# Designing a minibinder against a PAS domain

How can a small protein hold a surface that is greasy in the middle and charged at the edges? That is the problem posed by our target, a PAS domain-containing protein from Micromonosporaceae. Burying hydrocarbon is generally favorable, but a polar group that gives up its water needs a new partner. Every structure, gain, loss and tie described here is a computational estimate, not a measurement.

Target sequence: MTHIELSLSPLEPIAVDPLHSWSVPVSSAEESCLVIDASGVIVAASTAWIRLLSVERPSELAGHHVRDVLCLIDFTAAGNELGEAEREQIPPLLALTSKRPARGLLRVRGAQGAPSRTLDAVSTPLWQSGQVVGSLSFFAAV

Starting binder, 90 residues: SEEEEEPSKFSGMSEEELEELVESLYKDDSEEDLLILLEVLGYQLNILKKVNPEFYKEIKRYTKVVIKYLKKKFPDVDEKDLEKVKKKLQ

Predicted complex (target, then binder):
Amino acid sequence: MTHIELSLSPLEPIAVDPLHSWSVPVSSAEESCLVIDASGVIVAASTAWIRLLSVERPSELAGHHVRDVLCLIDFTAAGNELGEAEREQIPPLLALTSKRPARGLLRVRGAQGAPSRTLDAVSTPLWQSGQVVGSLSFFAAV
Amino acid sequence: SEEEEEPSKFSGMSEEELEELVESLYKDDSEEDLLILLEVLGYQLNILKKVNPEFYKEIKRYTKVVIKYLKKKFPDVDEKDLEKVKKKLQ
Repeated sequence: MTHIELSLSPLEPIAVDPLHSWSVPVSSAEESCLVIDASGVIVAASTAWIRLLSVERPSELAGHHVRDVLCLIDFTAAGNELGEAEREQIPPLLALTSKRPARGLLRVRGAQGAPSRTLDAVSTPLWQSGQVVGSLSFFAAV
Repeated sequence: SEEEEEPSKFSGMSEEELEELVESLYKDDSEEDLLILLEVLGYQLNILKKVNPEFYKEIKRYTKVVIKYLKKKFPDVDEKDLEKVKKKLQ
């Protein structure tokens, strides 16, 4: 028996280290999904997410803040870039600040002449030792 | 490999302990919050099934408890809203 007594808190429902525990499954997932840490920095993303967002250098994705990877635009015909306050309301980041599940639509400008896309995102906080340490998000094209 | 694992926290919990955990975590969540959570859990089940069967079993068990809690707290929930996640539990 290699059971190590770790502090099992009622506030840690799924895994002792959820960022690590989710990094491997997310990286190989067929779904468009993303793990960020509490600072909004990308920890892991699926190949489907990389393709959905038309990310050009996926090997350099980890370590970048999700708002810097996503070219977020509004829903007007002009497609203006979102302001800083609106960028903080996207579901992966909102889950961090609200500490609750979050859902919303976001619009991203495509890279290299690709058309813009509307994405439906659902996100949940990831907990460790009673603290939100990140979020796990899933994206679908609308 | 047995020596390369992260300890699972749910395998050591009784059903009652897990029900109490879910209640404490989500007592202030709305029906909509719990439905969003269940949608995320459905995605989690889908990706874990092949790549981490042990973690899949834990998330499956947890998901069933969340559904039970949702129905207890919000008995008028539309079963159509639960259809996708229930499919993944079968």

The binder's second helix lies across the target's Trp22, Pro25, Val122 and Phe138, with target Glu31 and Arg103 alongside. Each candidate mutates the incumbent, the best binder so far.

## 1. Position 44

We begin with histidine in place of Gln44, a second-helix residue resting against target Trp22, Leu136 and Phe138. This variant is predicted to be a much weaker binder than the incumbent. Histidine keeps Trp22 and hydrogen-bonds to the target's Leu8 backbone, but leaves Leu136 and Phe138 as the binder shifts. Glutamine's slim, neutral side chain may simply fit better here.

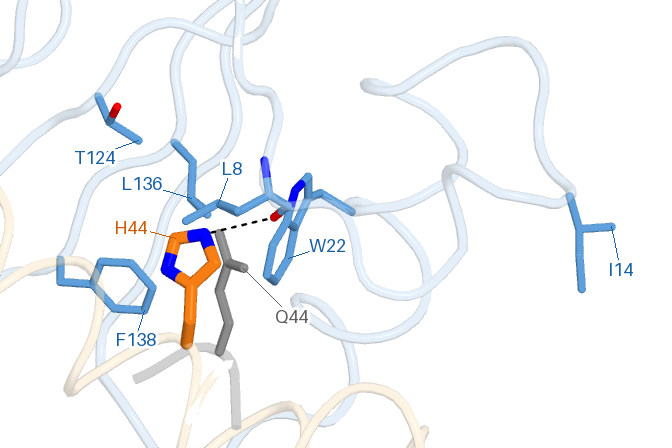
Binder Gln44 (gray, old) and histidine (orange, new), with target residues including Leu8, Trp22 and Phe138 (blue). The close-ups each come from a single predicted structure, whose polar contacts are dashed; the text counts only contacts that most of the models share.

## 2. Position 7

Next comes asparagine in place of Pro7, a loop residue with no consistent target contact. The predicted interaction is preserved, and the incumbent stays. Asparagine only grazes target Pro13, Ile14 and Ala15, probably too lightly to matter.

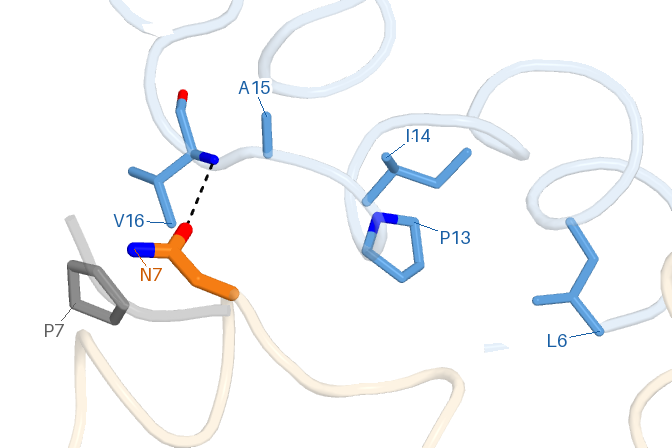
Asparagine at binder position 7, near target Pro13, Ile14 and Ala15.

## 3. Positions 39 and 44

This candidate has asparagine in place of Glu39, which salt-bridges to target Arg103, and arginine in place of Gln44, which meets target Trp22, Leu136 and Phe138. With both present, predicted binding is far weaker. Asn39 loses the bridge. Arg44 pairs with target Glu12 and hydrogen-bonds to Thr124, but gives up Phe138. Either mutation could be responsible, though the histidine result casts suspicion on position 44.

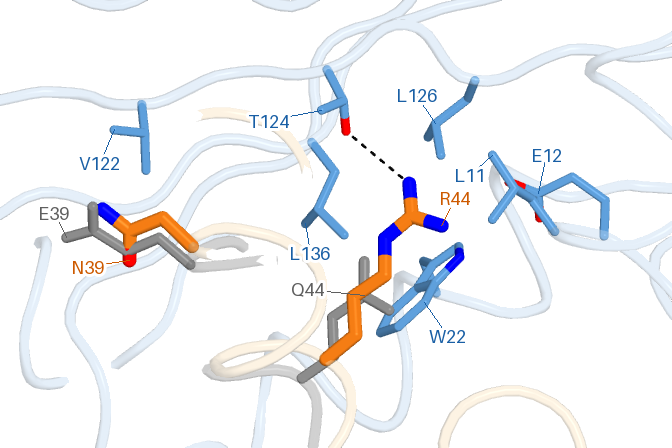
Binder Arg44 and Asn39, with target Glu12, Trp22, Val122 and Thr124.

## 4. Position 55

In the third helix, we put valine in place of Phe55, which contacts target Ile14 and Trp22. Once valine is introduced, the modelled interaction persists at about the same strength, so the incumbent stands. Valine merely brushes Ile14, and the binder repositions. A large ring appears dispensable here.

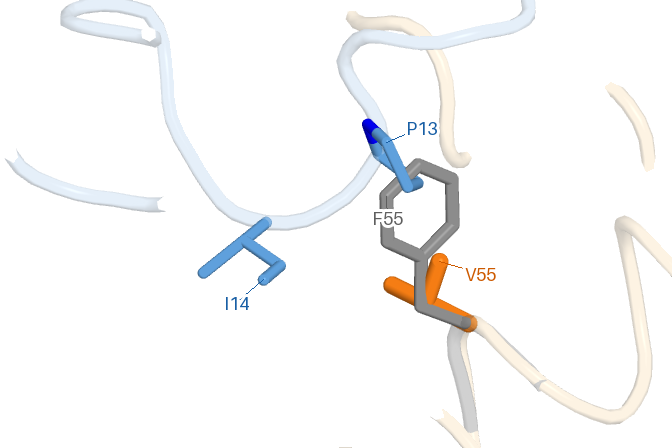
Valine replacing binder Phe55 near target Pro13 and Ile14, with the old binder overlaid on the new pose.

## 5. Positions 6 and 39

Now we have arginine in place of loop residue Glu6, which hydrogen-bonds to target Ser21, and methionine in place of Glu39, the partner of target Arg103. This variant is predicted to bind no differently from the incumbent, which remains. Arg6 skims target Glu12 and Val16, while Met39 lies against Arg103 and Val122. Nonpolar contact may substitute for the salt bridge.

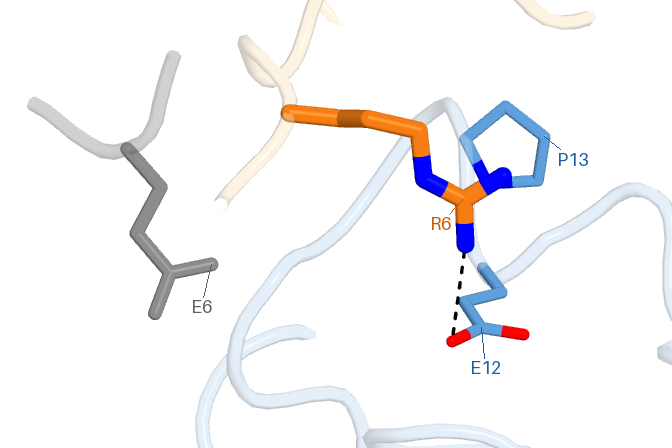
Arginine at binder position 6 near target Glu12 and Pro13, with the old binder overlaid on the new pose.

## 6. Positions 39 and 48

Consider arginine in place of Glu39, beside target Arg103, and lysine in place of Leu48, which covers target Trp22 and Pro25. The predicted interaction is greatly weakened. No reliable bound arrangement emerges, so we can only speculate: Arg39 may repel Arg103, and Lys48 may force a charge against nonpolar rings.

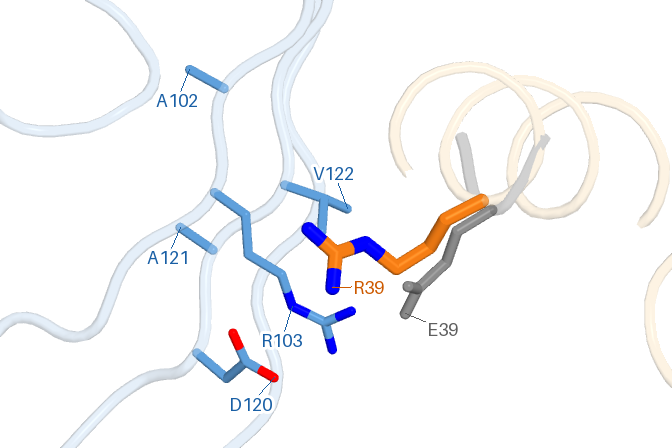
Arginine at binder position 39 near target Arg103 and Val122, with the variant overlaid on the earlier pose.

## 7. Position 6

Here we try glutamine in place of Glu6, the hydrogen-bonding partner of target Ser21. With glutamine in place, expected binding is about the same, and we keep the incumbent. Gln6 finds no lasting partner. As with arginine, losing the bond seems cheap, perhaps because water can replace it.

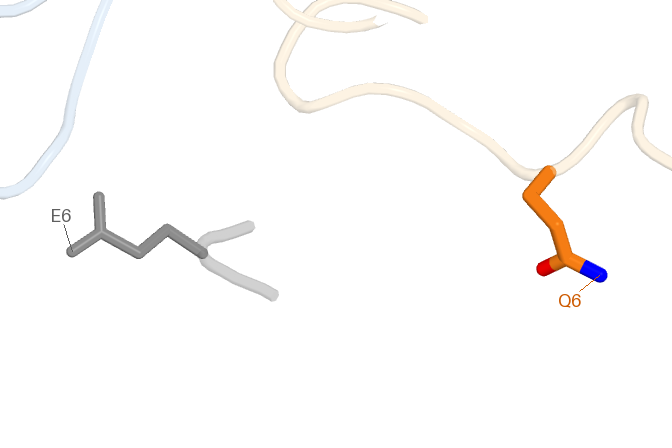
Glutamine at binder position 6, with the old binder overlaid on the new pose and no target residue close enough to draw.

## 8. Position 40

We put alanine in place of Val40, which presses from the second helix against target Val122, Ser123, Thr124 and Phe138. Once alanine is introduced, the predicted interaction strengthens, and this candidate becomes the incumbent. Alanine touches the target only lightly, and binder Ile36 and Tyr43 lose contact with Val122 as the binder moves. These losses do not explain the gain. Possibly the smaller, helix-favoring residue lets the helix sit more comfortably.

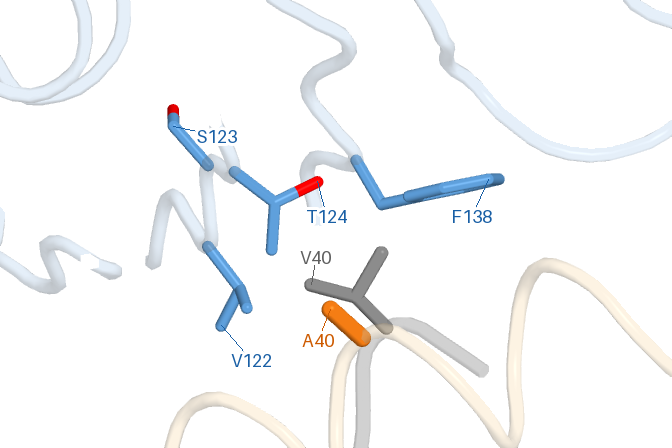
Alanine replacing binder Val40, facing target Val122, Ser123, Thr124 and Phe138.

## 9. Positions 43 and 55

This candidate has histidine in place of Tyr43, now touching target Phe138, and methionine in place of Phe55, now against target Ile14, Ser21 and Trp22. It is predicted to be a stronger binder, and both mutations carry forward. His43 keeps Phe138 and hydrogen-bonds to target Glu31, Met55 retains its predecessor's contacts, and binder Gln44 gains a hydrogen bond to target Thr124. Histidine plausibly suits this boundary between ring and acid, but neither mutation is tested alone.

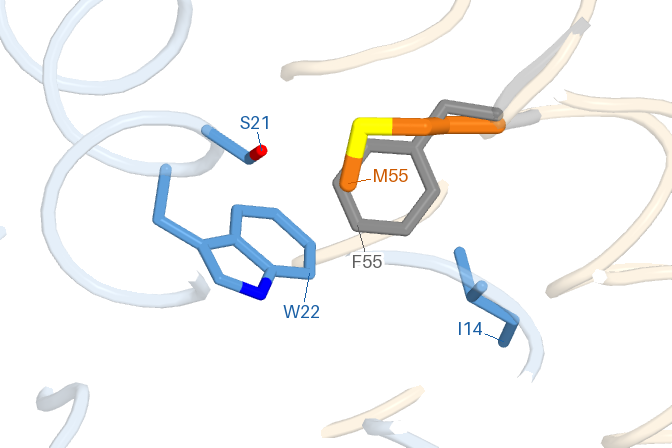
Methionine replacing binder Phe55, beside target Ile14, Ser21 and Trp22.

## 10. Positions 33 and 58

Next are asparagine in place of second-helix Asp33, which grazes target Arg100 and Pro101, and lysine in place of third-helix Glu58, which grazes target Ile14. The modelled interaction is preserved, leaving the incumbent unchanged. Asn33 remains marginal, while Lys58 bridges to target Glu5 and touches Leu6. The target's N-terminal stretch may be too mobile to reward these contacts.

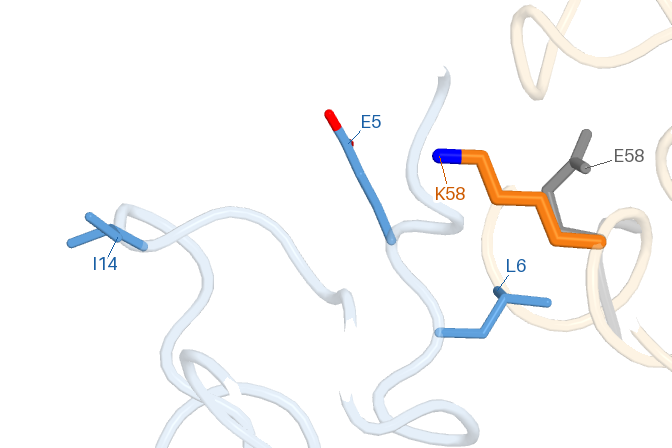
Lysine at binder position 58, with target Glu5, Leu6 and Ile14.

## 11. Positions 10 and 33

We try isoleucine in place of loop residue Phe10, which contacts target Ile14 and Ala15, and glutamate in place of Asp33, near target Arg100. With these in place, predicted binding is about the same, and neither is kept. Ile10 meets target Pro13 and Ile14, and Glu33 bridges to Arg100. An exposed ion pair may barely repay the water it displaces.

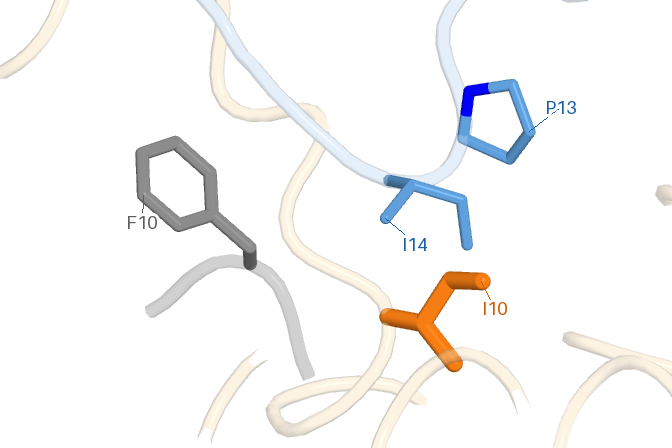
Isoleucine at binder position 10 near target Pro13 and Ile14, with the old binder overlaid on the new pose.

## 12. Positions 25 and 47

Here we have tryptophan in place of first-helix Leu25, which lacks a regular partner, and glutamate in place of Ile47, nestled among target Trp22, Pro25, Val26, Ala29, Glu31 and Phe138. Once both are introduced, the predicted interaction weakens. Trp25 reaches target Leu8, Ser9 and Pro10. Glu47 gains backbone hydrogen bonds but abandons Trp22, Pro25 and Val26, and sits near the like charge of Glu31. That makes it the likelier cause.

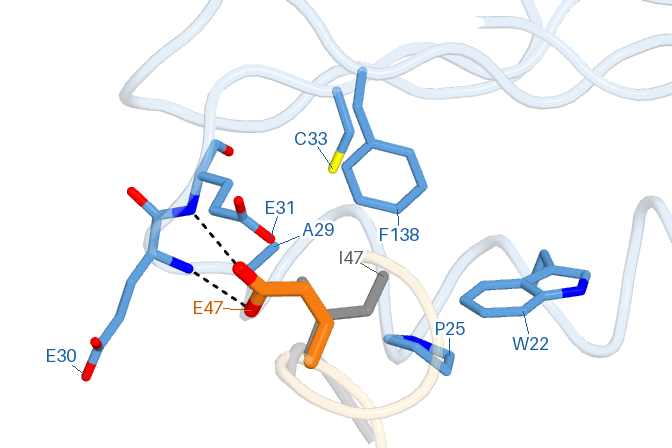
Glutamate replacing binder Ile47, among target Trp22, Pro25, Ala29, Glu31 and Phe138.

## 13. Positions 7 and 25

Now take glutamate in place of Pro7 and phenylalanine in place of Leu25, neither of which regularly touches the target. This variant is predicted to be a stronger binder and becomes the incumbent. Glu7 stays clear of the target, but Phe25 settles against target Leu8, Ser9, Pro10 and Trp127. Binder Val22 and Tyr62 also gain target Pro10 and Leu11, respectively. The enlarged nonpolar patch probably helps, although the mutations are not separated.

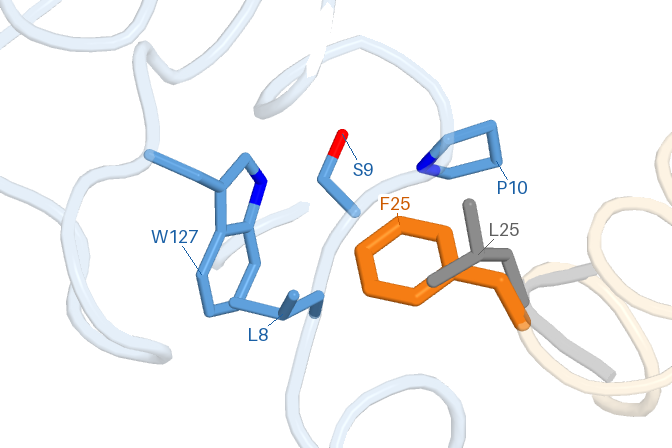
Phenylalanine replacing binder Leu25, with target Leu8, Ser9, Pro10 and Trp127.

## 14. Positions 33 and 46

We put glutamate in place of Asp33, now bridged to target Arg100, and serine in place of second-helix Asn46, which hydrogen-bonds to target Glu31. The expected interaction is preserved, and the incumbent holds. Glu33 keeps the bridge and binder Asp29 joins it, while Ser46 hardly reaches Glu31. These changes may be minor, or may cancel.

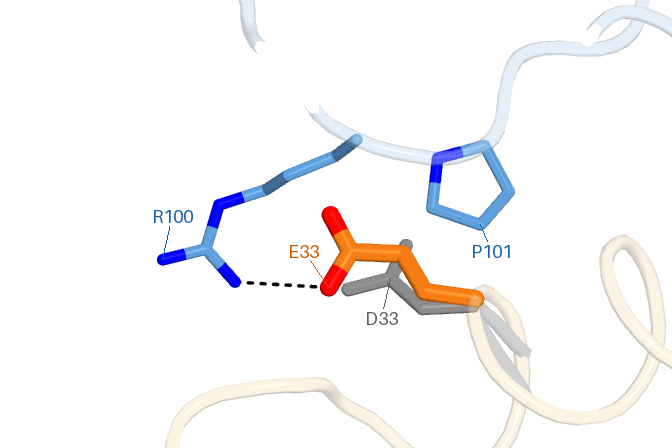
Glutamate at binder position 33, beside target Arg100 and Pro101.

## 15. Positions 10 and 13

This candidate has isoleucine in place of Phe10 and leucine in place of Met13, loop residues that respectively graze and rest on target Pro13. With both in place, modelled binding is about the same, so neither carries forward. Leu13 keeps its contact and Ile10 stays peripheral, suggesting that similar hydrophobic residues are interchangeable here.

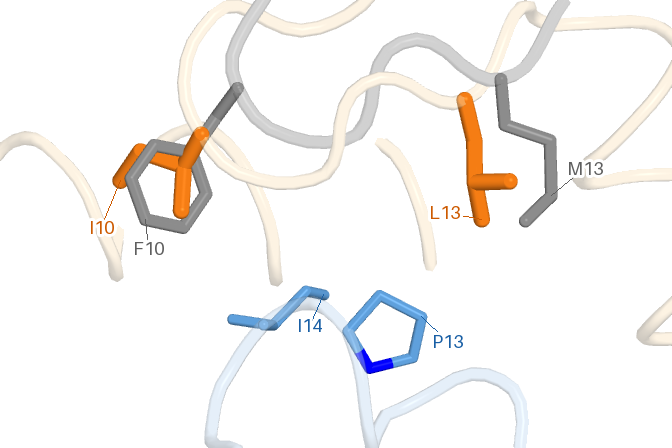
Binder Ile10 and Leu13, near target Pro13 and Ile14.

## 16. Positions 7 and 62

We restore proline in place of Glu7, which has no steady partner, and put glutamate in place of third-helix Tyr62, which contacts target Pro10 and Leu11. The predicted interaction persists unaltered, and the incumbent stays. Pro7 finds target Val16, while Glu62 disengages and the first helix loses some contact with target Ser9 and Pro10. The contacts do not readily explain the tie.

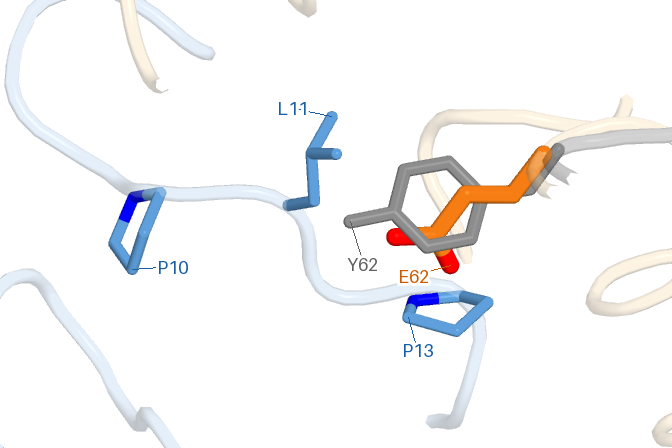
Glutamate replacing binder Tyr62, near target Pro10, Leu11 and Pro13.

## 17. Positions 39 and 47

Consider aspartate in place of Glu39, now lying against target Arg103 and Val122, and valine in place of Ile47, in the hollow by target Pro25 and Phe138. This variant is predicted to bind no differently from the incumbent, which remains. Asp39 bridges to Arg103, and Val47 keeps Pro25, Ala29 and Phe138 but loses Trp22, Val26 and Glu31. The hollow seems to accept a smaller side chain that is still nonpolar.

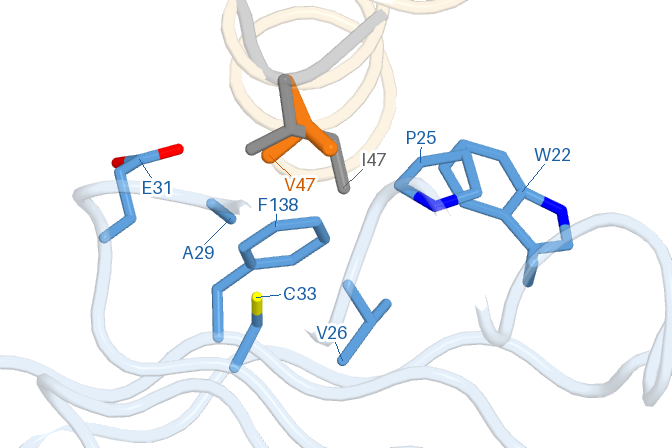
Valine replacing binder Ile47, among target Trp22, Pro25, Ala29 and Phe138.

## 18. Positions 25 and 55

We try arginine in place of Phe25, which contacts target Leu8, Ser9, Pro10 and Trp127, and phenylalanine in place of Met55, which touches target Trp22. The predicted interaction is preserved, and the incumbent is retained. Arg25 keeps Trp127 and bridges to target Glu12, while Phe55 spreads over Ile14, Ser21 and Trp22. These gains may offset the loss of Phe25, so an aromatic ring there is not clearly essential.

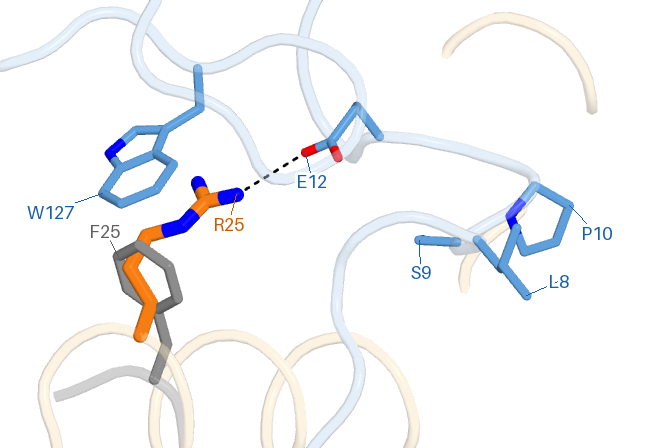
Arginine replacing binder Phe25, with target Leu8, Pro10, Glu12 and Trp127.

## What this target wants

The best design is candidate 13, carrying Glu7, Phe25, Ala40, His43 and Met55. It is predicted to bind far better than the start, with a confidently modelled interface.

Final binder: SEEEEEESKFSGMSEEELEELVESFYKDDSEEDLLILLEALGHQLNILKKVNPEMYKEIKRYTKVVIKYLKKKFPDVDEKDLEKVKKKLQ

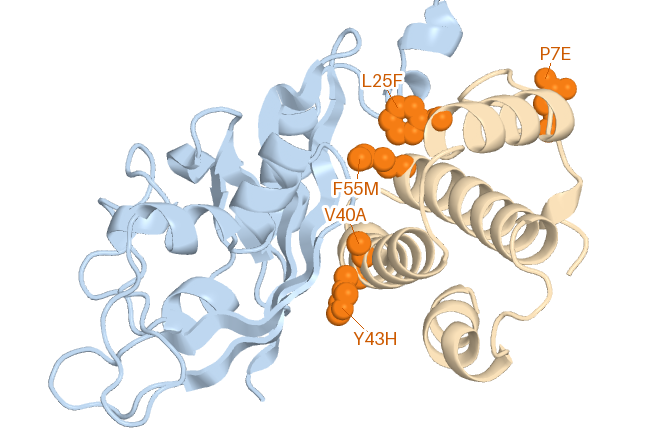
The final complex, with the target pale blue, the binder pale orange and the mutated side chains as orange spheres.

The predictions favor an interface carried by the binder's second helix: small alanine at 40, glutamine at 44 against target Trp22, Leu136 and Phe138, and nonpolar residues at 47 and 48 by target Pro25. Only positions 40 and 44 have support from single mutations.

From paired mutations, the predictions favor histidine at 43 beside target Glu31, and a long or aromatic side chain at 25 reaching target Trp127, with phenylalanine in the best design. Position 55 accepts varied hydrophobic residues, and 39 accepts an acid or methionine. The binder's N-terminal loop is permissive, and extra peripheral salt bridges bring no evident gain.

The predictions disfavor histidine at 44 and, less certainly, arginine at 44, an acid at 47, and positive charges introduced together at 39 and 48.